# Substitutions in an antibody Fv against a halobacterial winged helix-turn-helix DNA-binding protein

Target, a winged helix-turn-helix DNA-binding protein from Halobacteria: MRRSGSWQSVWDDRILEWIRENDGHGTPKKLKDSGLIRVSRAHISRRCQKLAENGLLKPVGNGAYIITEEGKAYLDEEYDAERKVYIEESTGSGENHATESTNNA

Starting Fv, with its heavy chain (HC) and light chain (LC) each numbered sequentially: VH: QVQLVQSGAEVKKPGASVKVSCKGSGYTFTESIIHWVRQAPGQRLEWIGEIAASDDETYYNQKFKGRVTLTVDISASTAYMELSSLRSEDTAVYYCARLEVDDDGNTWLGVWGQGTLVTVSS VL: DVVMTQSPLSLPVTPGEPASISCRSSQSLLQNNGYSYFNWYLQKPGQSPQLLIYGISNRASGVPDRFSGSGSGTDFTLKISRVEAEDVGVYYCMQNSPSLATFGQGTKVEIK

In silico complex, binder last:
Amino acid sequence: MRRSGSWQSVWDDRILEWIRENDGHGTPKKLKDSGLIRVSRAHISRRCQKLAENGLLKPVGNGAYIITEEGKAYLDEEYDAERKVYIEESTGSGENHATESTNNA
Amino acid sequence: QVQLVQSGAEVKKPGASVKVSCKGSGYTFTESIIHWVRQAPGQRLEWIGEIAASDDETYYNQKFKGRVTLTVDISASTAYMELSSLRSEDTAVYYCARLEVDDDGNTWLGVWGQGTLVTVSS
Amino acid sequence: DVVMTQSPLSLPVTPGEPASISCRSSQSLLQNNGYSYFNWYLQKPGQSPQLLIYGISNRASGVPDRFSGSGSGTDFTLKISRVEAEDVGVYYCMQNSPSLATFGQGTKVEIK
């Protein structure tokens, strides 16, 4: 299950998914024109701004956005968007160093 | 011509509620994000909140959260602001305004209603 | 919350002279692509506010070129190169982030 933030709306996951599937970049116009995100272009633009404010997208000029590593990790259930931390798979009370994490993924 | 036309002035007693309407014309209302702003006599503009007509998503100034409710009626092309538990400090002109966006992501309040005076007195 | 602070709060001017209004935000408005959600509005006596400048420096349609905006981060300036009688009113800066908007206190410009 994705760990969404309280600041998110129901359309945010669709925006992130579309951008990832479209070479990692997009614009509110392209998102609207896809026909898959059924709210206004103005609303999509405000959601992209909110996603960028929270680190899941990065604005890159001319209204364009790219998905960040945090955005990809969020979609893959590896990042907590509310706490803004990566999720460790150290199950079973492993805070006693029972599981080593690797940094090369 | 793009317009926002607001309901008329209201006189209310403390503790009552008021509901101000904001009717849009000259554009597709479902594509709007409507902001609400008030101005007490001689005071600064104060942001109340915003609502997206397409799905009713709302954001409120925390000062008003719990007392203000923003709604839309798509079939009437009208946004509403309801403020409850009125106090004399709520005496103000209440404006609606439509958010504009460009392709670069700039935003501004481009179309404003004429304002609605709400007077709260005993 | 983002606090917007204008200076001066009152600005008596002589027609034909320049005027300058400062606005400071309590935190940076700069996004990582160089955009800021920062605007200037003019409220003439008895009227609703009207947009002057959007995106720090872009003049709205119909706004004379004597108006210019500049700034970045936390510091923003509106300049009027030659004040005219029609320029009187209260000038407001505004930040307009996606979940919170705030206005400055206003700067009252009047002919002395």
């Amino acid at each position: 299950m994705r760990r969404s933030g309280s600041w998110q709306s129901v359309w945010d996951d669709r925006i992130l998914e579309w951008i990832r599937e479209n070479d990692g970049h997009g614009t509110p116009k392209k998102l609207k024109d896809s026909g898959l995100i059924r709210v206004s272009r103005a609303h999509i633009s405000r959601r992209c701004q909110k996603l960028a404010e929270n680190g899941l997208l990065k604005p890159v000029g001319n209204g364009a956005y790219i998905i960040t590593e945090e955005g990809k990790a969020y979609l893959d259930e590896e990042y907590d968007a509310e706490r803004k931390v990566y999720i460790e798979e150290s199950t079973g009370s492993g805070e006693n160093h029972a599981t080593e994490s690797t940094n090369n993924a | 011509q793009v317009q926002l036309v607001q309901s008329g002035a209201e006189v209310k007693k403390p503790g009552a509620s008021v509901k101000v309407s904001c009717k849009g014309s000259g554009y597709t209302f479902t594509e709007s994000i409507i902001h609400w702003v008030r101005q007490a006599p001689g005071q600064r503009l104060e942001w109340i909140g915003e609502i997206a007509a397409s799905d009713d998503e709302t954001y409120y100034n925390q000062k008003f959260k719990g007392r203000v409710t923003l709604t839309v009626d798509i079939s009437a092309s009208t946004a509403y602001m309801e403020l409850s538990s009125l106090r004399s400090e709520d005496t103000a002109v209440y404006y609606c305004a439509r958010l504009e966006v460009d392709d670069d992501g700039n935003t501004w309040l481009g179309v404003w209603g004429q304002g609605t005076l709400v007077t709260v007195s005993s | 919350d983002v606090v917007m602070t204008q200076s001066p709060l009152s600005l008596p001017v002589t027609p034909g002279e320049p005027a300058s209004i400062s606005c400071r935000s309590s935190q940076s408005l700069l996004q990582n692509n160089g955009y800021s959600y920062f605007n200037w509005y003019l409220q003439k006596p008895g009227q609703s506010p009207q947009l002057l400048i959007y995106g720090i420096s872009n003049r709205a349609s119909g706004v004379p070129d004597r108006f210019s905006g500049s700034g970045s981060g936390t510091d923003f300036t509106l300049k009027i190169s030659r004040v005219e009688a029609e320029d009187v009113g209260v000038y407001y800066c505004m930040q307009n982030s996606p979940s919170l908007a705030t206005f400055g206190q206003g700067t009252k410009v009047e002919i002395k």

Every structure here is predicted, and every effect is computed from the modelled interface rather than measured.

## Trial 1

What happens on changing HC aspartate 103 to tyrosine?

Predicted binding is weaker, so the starting design remains the template, the best design so far. In CDR-H3, Asp103 forms a salt bridge with target Arg41. Neutral tyrosine cannot supply that charge pairing, which probably explains the loss, although the variant cannot be placed reliably on the target.

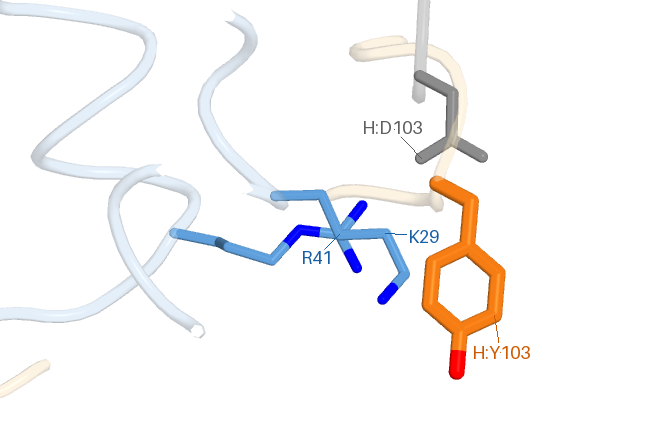
HC aspartate 103 to tyrosine, with the old side chain gray, the new one orange, and target Lys29 and Arg41 blue. The close-ups each come from a single predicted structure, whose polar contacts are dashed; the discussion ignores those that don't recur across predictions.

## Trial 2

How does changing LC alanine 101 to serine affect the design?

It is expected to help, and Ser101 joins the template. Alanine at this CDR-H3 position has no consistent contact with the target, while serine grazes target Arg46. A small hydroxyl may suit the surroundings of that charged residue, but so faint a contact is only a partial explanation.

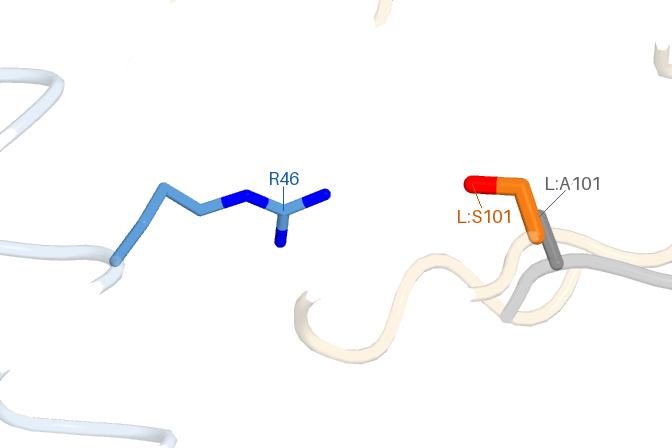
LC alanine 101 to serine, beside target Arg46.

## Trial 3

What follows from changing HC leucine 99 to phenylalanine in CDR-H3?

Predicted affinity rises sharply, and the substitution is carried forward. Leucine rests against target Arg46, whereas phenylalanine reaches target Ala42 as well. The broad ring plausibly covers this stretch of helix better, and aromatic faces generally pair well with arginine.

Other contacts adjust. HC Val101 now meets target Ser45, LC Pro98 meets target Arg46, and LC Ser99 moves its hydrogen bond from target Lys50 to Glu53. HC Ser54 loses a hydrogen bond to the backbone of target Ser40.

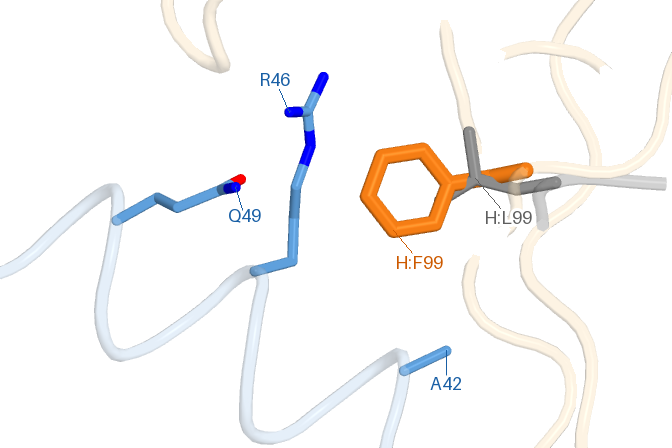
HC leucine 99 to phenylalanine, with target Ala42, Arg46 and Gln49.

## Trial 4

At the same position, what is the effect of changing HC phenylalanine 99 to glutamine?

This is predicted to weaken binding greatly, and the template keeps Phe99. There is no trustworthy bound structure for the variant. A flexible, polar amide is presumably a poor replacement for the ring that lies against target Ala42 and Arg46.

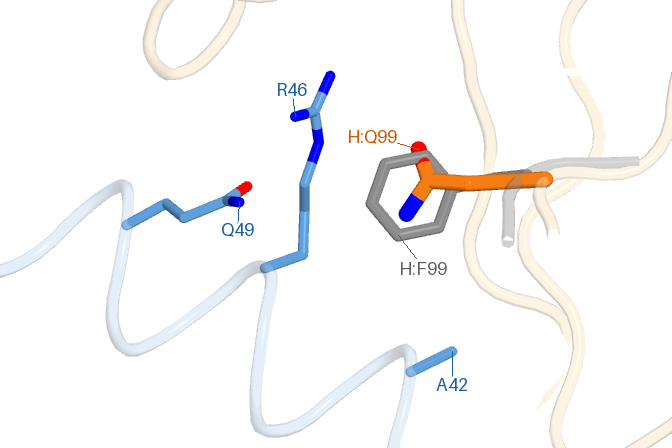
HC phenylalanine 99 to glutamine, overlaid on the template's pose near target Ala42, Arg46 and Gln49.

## Trial 5

What does changing LC asparagine 32 to glycine do in CDR-L1?

Predicted binding is about the same, so the template stands. Asparagine only brushes target Pro59, and glycine is similarly loose beside target Pro59, Val60 and Gly61. LC Asn33 loses contact with target Pro59, while LC Pro98 gains contact with target Glu53. The Asn32 side chain appears to contribute little.

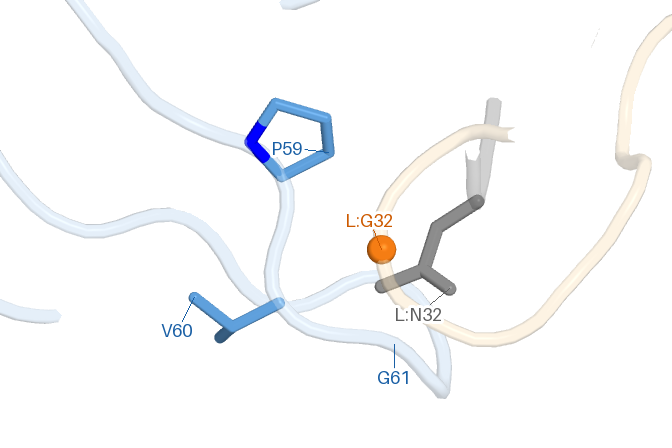
LC asparagine 32 to glycine, beside target Pro59, Val60 and Gly61.

## Trial 6

How does the design fare with HC phenylalanine 99 to leucine together with LC asparagine 32 to tyrosine?

Predicted affinity falls, and neither substitution is kept. Tyr32 settles against target Pro59 as LC Asn33 leaves it. Leu99 retains target Arg46 but gives up Ala42, and HC Val101 parts from target Ser45. LC Ser99 switches back from target Glu53 to Lys50, and the HC Gly105 backbone gains a hydrogen bond to target Gln49.

Trial 3 makes the missing phenylalanine the likely cause. The tyrosine's own effect is not isolated.

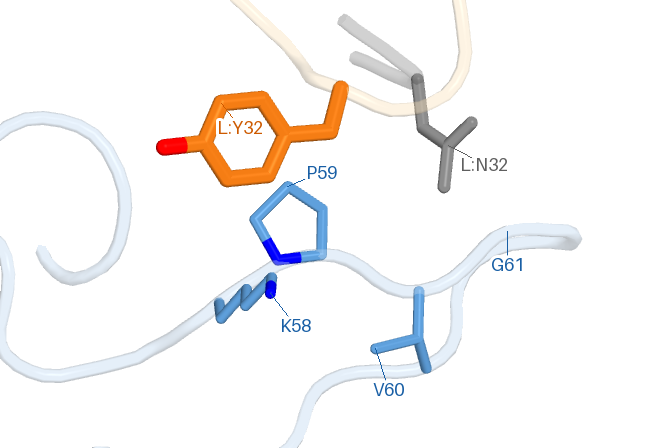
LC asparagine 32 to tyrosine, with target Lys58, Pro59, Val60 and Gly61.

## Trial 7

What comes of changing LC glycine 34 to alanine?

Predicted affinity is essentially unchanged, and the template keeps glycine. Neither residue at this CDR-L1 position engages the target consistently, so the added methyl group seems to be simply tolerated. Elsewhere, HC Ser54 bonds to the backbone of target Ser40 and LC Pro98 reaches target Glu53, without evident benefit.

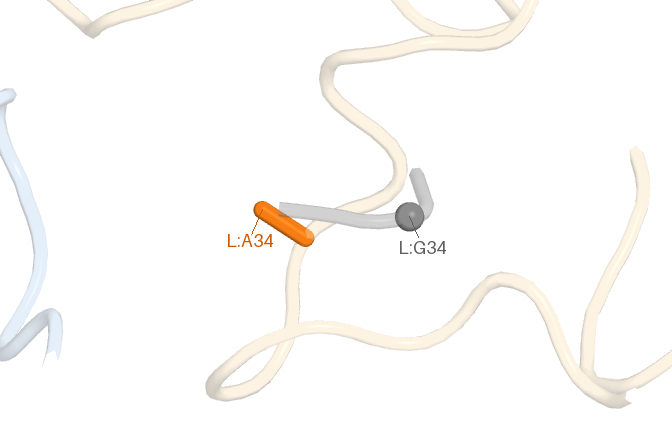
LC glycine 34 to alanine, with the old binder overlaid on the new pose and no target residue near enough to draw.

## Trial 8

How does changing HC aspartate 104 to glycine play out in CDR-H3?

The substitution is expected to hurt and is set aside. Both residues make a backbone-to-backbone hydrogen bond with target Gly63, so the direct contact does not explain the result. However, HC Val101 loses target Ser45, and the LC Ser97 backbone loses its hydrogen bond to target Arg46. Glycine may make the loop too flexible to hold its neighbours in place.

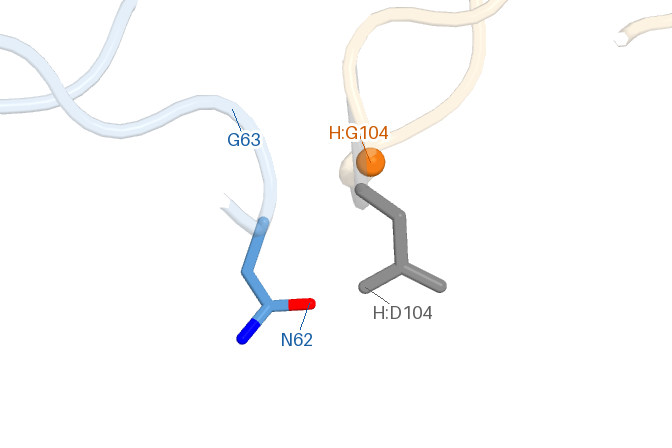
HC aspartate 104 to glycine, beside target Asn62 and Gly63.

## Trial 9

What is the result of changing HC glutamate 50 to aspartate in CDR-H2?

Predicted binding is weaker, and Glu50 stays. The shorter acid still forms the salt bridge with target Arg46, but hydrogen bonds from HC Ser54 to target His43 and from the LC Asn96 backbone to target Arg46 disappear. LC Asn33 also leaves target Pro59.

New contacts, from HC Tyr59 to target Arg46 and LC Ser99 to target Lys50, do not compensate. Keeping the bridge with less reach may pull the surrounding interface out of alignment.

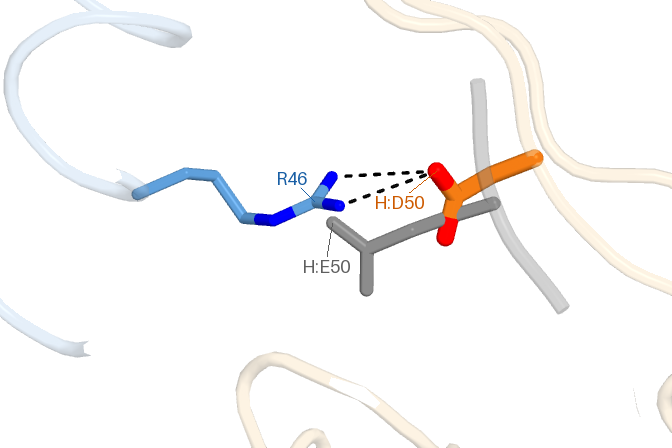
HC glutamate 50 to aspartate, with target Arg46.

## Trial 10

What if HC glycine 105 to threonine is combined with LC asparagine 32 to glutamine?

Predicted affinity falls steeply, leaving the template as it is. Gly105 in CDR-H3 skims target Gln49 and Gly63, and Asn32 skims target Pro59. The variant's placement is too uncertain to assign new contacts. Branched threonine might crowd the loop or disfavor a backbone shape that glycine allows, but neither substitution is tested alone.

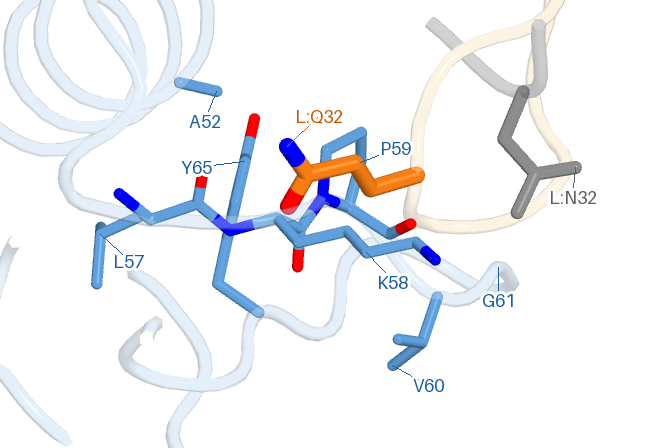
LC asparagine 32 to glutamine, overlaid on the template's pose near target residues including Pro59, Val60 and Gly61.

## Trial 11

How does the design respond to changing LC proline 98 to isoleucine?

Predicted binding is much weaker, so proline is retained. From CDR-L3, Pro98 nestles against target Arg46, Gln49 and Lys50. Isoleucine keeps Arg46 and Lys50 but misses Gln49. HC Asp55 also separates from target Val39, and LC Asn33 from target Pro59. Both side chains are nonpolar, which suggests that proline's compact ring and restrained backbone are what matter.

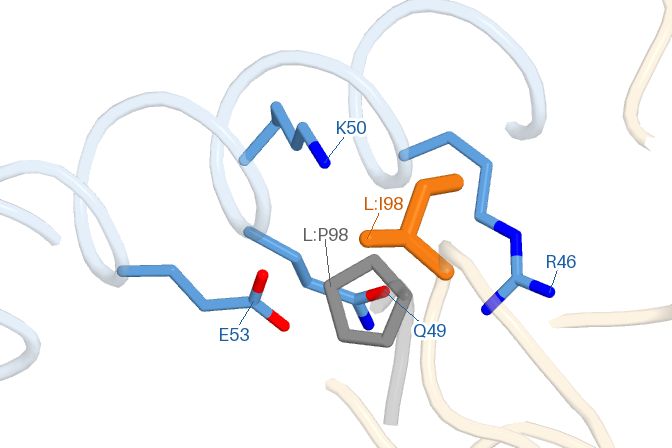
LC proline 98 to isoleucine, with target Arg46, Gln49, Lys50 and Glu53.

## Trial 12

What do LC asparagine 32 to glycine and LC tyrosine 37 to isoleucine do together in CDR-L1?

The pair is predicted to strengthen binding, and both enter the template. Position 32 stays in marginal contact with target Pro59, while Ile37 only grazes target Gln49, against which tyrosine rests. In CDR-L3, LC Ser97 trades its backbone hydrogen bond to target Arg46 for a hydrogen bond to target Glu53, which LC Pro98 now also contacts.

Gly32 alone makes no clear difference in trial 5, so the gain points to Ile37 or to the combination. Less bulk may let CDR-L3 settle toward target Glu53.

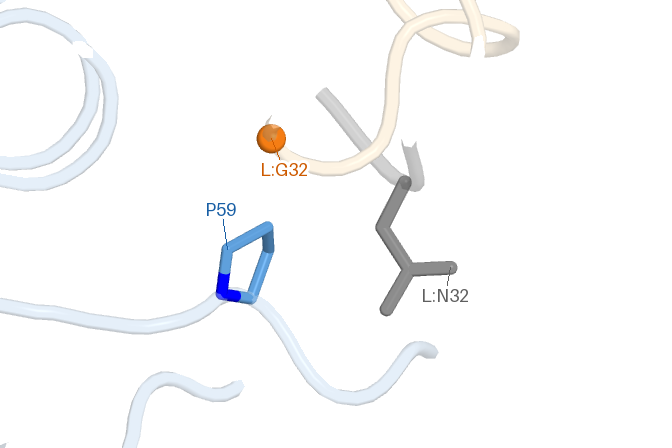
LC asparagine 32 to glycine near target Pro59, with the old binder overlaid on the new pose.

## Trial 13

What happens in CDR-H3 with HC valine 101 to tyrosine plus HC threonine 107 to tyrosine?

Together they are expected to hurt badly, and both are dropped. In the template, Val101 fits against target Ala42 and Ser45, and Thr107 hydrogen-bonds to target Gln49. The variant yields no dependable model of the complex. Large rings may not fit so close to the helix, though the loss cannot be assigned to either one.

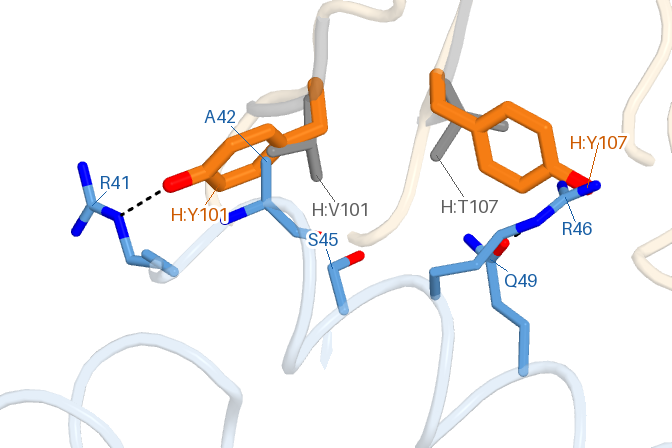
HC valine 101 to tyrosine and HC threonine 107 to tyrosine, with target Arg41, Ala42, Ser45, Arg46 and Gln49.

## Trial 14

In CDR-H2, what is the effect of HC aspartate 55 to arginine with HC tyrosine 59 to histidine?

Predicted affinity falls, and the template is unchanged. Asp55 hydrogen-bonds to target Trp11 and His43 and lies against Val39 and His43, whereas arginine finds no lasting partner. His59 preserves the hydrogen bond to target Arg47. HC Ser54 loses target Val39 and HC Val101 loses target Ser45, although the LC Ser97 backbone regains target Arg46.

The contacts suggest that a long, positive side chain suits position 55 poorly, but His59 may share the cost.

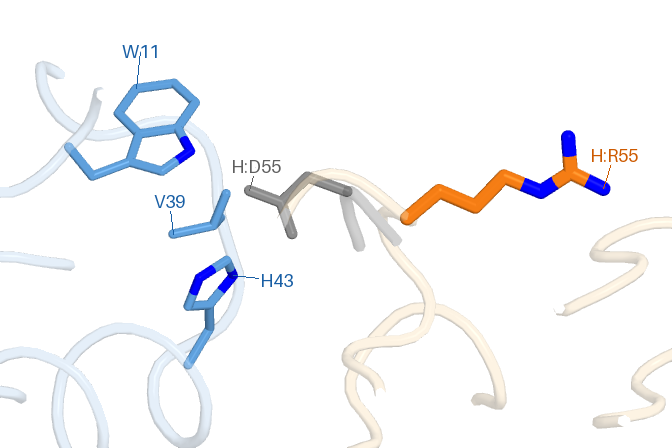
HC aspartate 55 to arginine, with target Trp11, Val39 and His43.

## Trial 15

What results from pairing HC glutamate 57 to tryptophan with LC asparagine 96 to tryptophan?

Predicted binding is far weaker, and neither is adopted. Glu57 in CDR-H2 hydrogen-bonds to target His43 and forms a salt bridge with target Arg47. Trp57 instead spreads across target Ser9, Arg46, Arg47 and Lys50. Asn96 in CDR-L3 hydrogen-bonds to target Arg46 through both backbone and side chain, while Trp96 hardly reaches it.

The wider interface shifts too. For example, HC Glu50 gains a salt bridge with target Lys50, while HC Ile33 loses target Ala42 and HC Asp55 loses target Trp11. Bulk apparently cannot replace well-matched polar contacts, though each substitution's share is unknown.

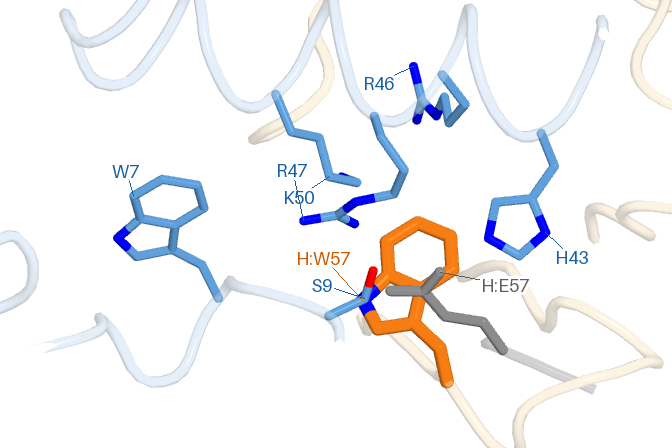
HC glutamate 57 to tryptophan, with target Trp7, Ser9, His43, Arg46, Arg47 and Lys50.

## The final design and what the predictions favor

The best design is the template from trial 12, with much stronger predicted binding than the start. It carries HC leucine 99 to phenylalanine, LC asparagine 32 to glycine, LC tyrosine 37 to isoleucine and LC alanine 101 to serine.

Final sequence: VH: QVQLVQSGAEVKKPGASVKVSCKGSGYTFTESIIHWVRQAPGQRLEWIGEIAASDDETYYNQKFKGRVTLTVDISASTAYMELSSLRSEDTAVYYCARFEVDDDGNTWLGVWGQGTLVTVSS VL: DVVMTQSPLSLPVTPGEPASISCRSSQSLLQGNGYSIFNWYLQKPGQSPQLLIYGISNRASGVPDRFSGSGSGTDFTLKISRVEAEDVGVYYCMQNSPSLSTFGQGTKVEIK

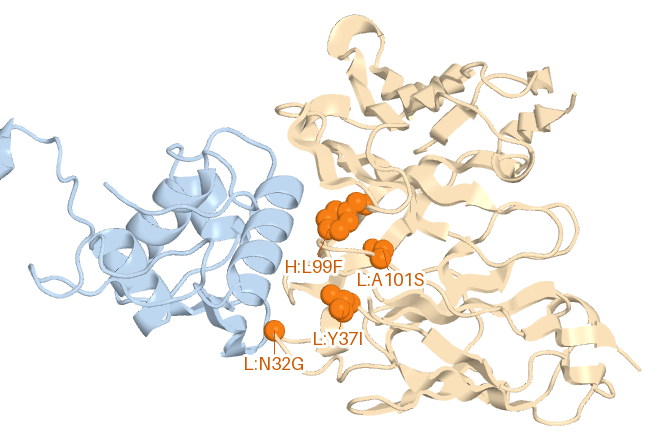
The whole final complex, with the target pale blue, the binder pale orange and the side chains that differ from the start as orange spheres.

The predictions favor a binder that surrounds target Arg46. That means an aromatic ring at HC 99, the full reach of glutamate at HC 50 and compact proline at LC 98, alongside packing from HC Ile33 and hydrogen bonds from LC Asn96.

Around this core, they favor acids that complement the basic helix: HC Asp103 for target Arg41, HC Glu57 for target Arg47, and HC Asp55 for hydrogen bonds to target His43 and nearby Trp11. Small or modest side chains appear to suit HC 101, 105 and 107. Serine is preferred to alanine at LC 101, and LC Ile37 is favored in the company of LC Gly32.

The modelled results argue against removing or shortening the interface acids, putting glycine at HC 104, replacing the rings at HC 99 and LC 98, or adding large aromatics where smaller residues already fit or hydrogen-bond. The advice on HC 55, 57, 101, 105 and 107 and on LC 37 and 96 is less certain, because it rests on paired substitutions.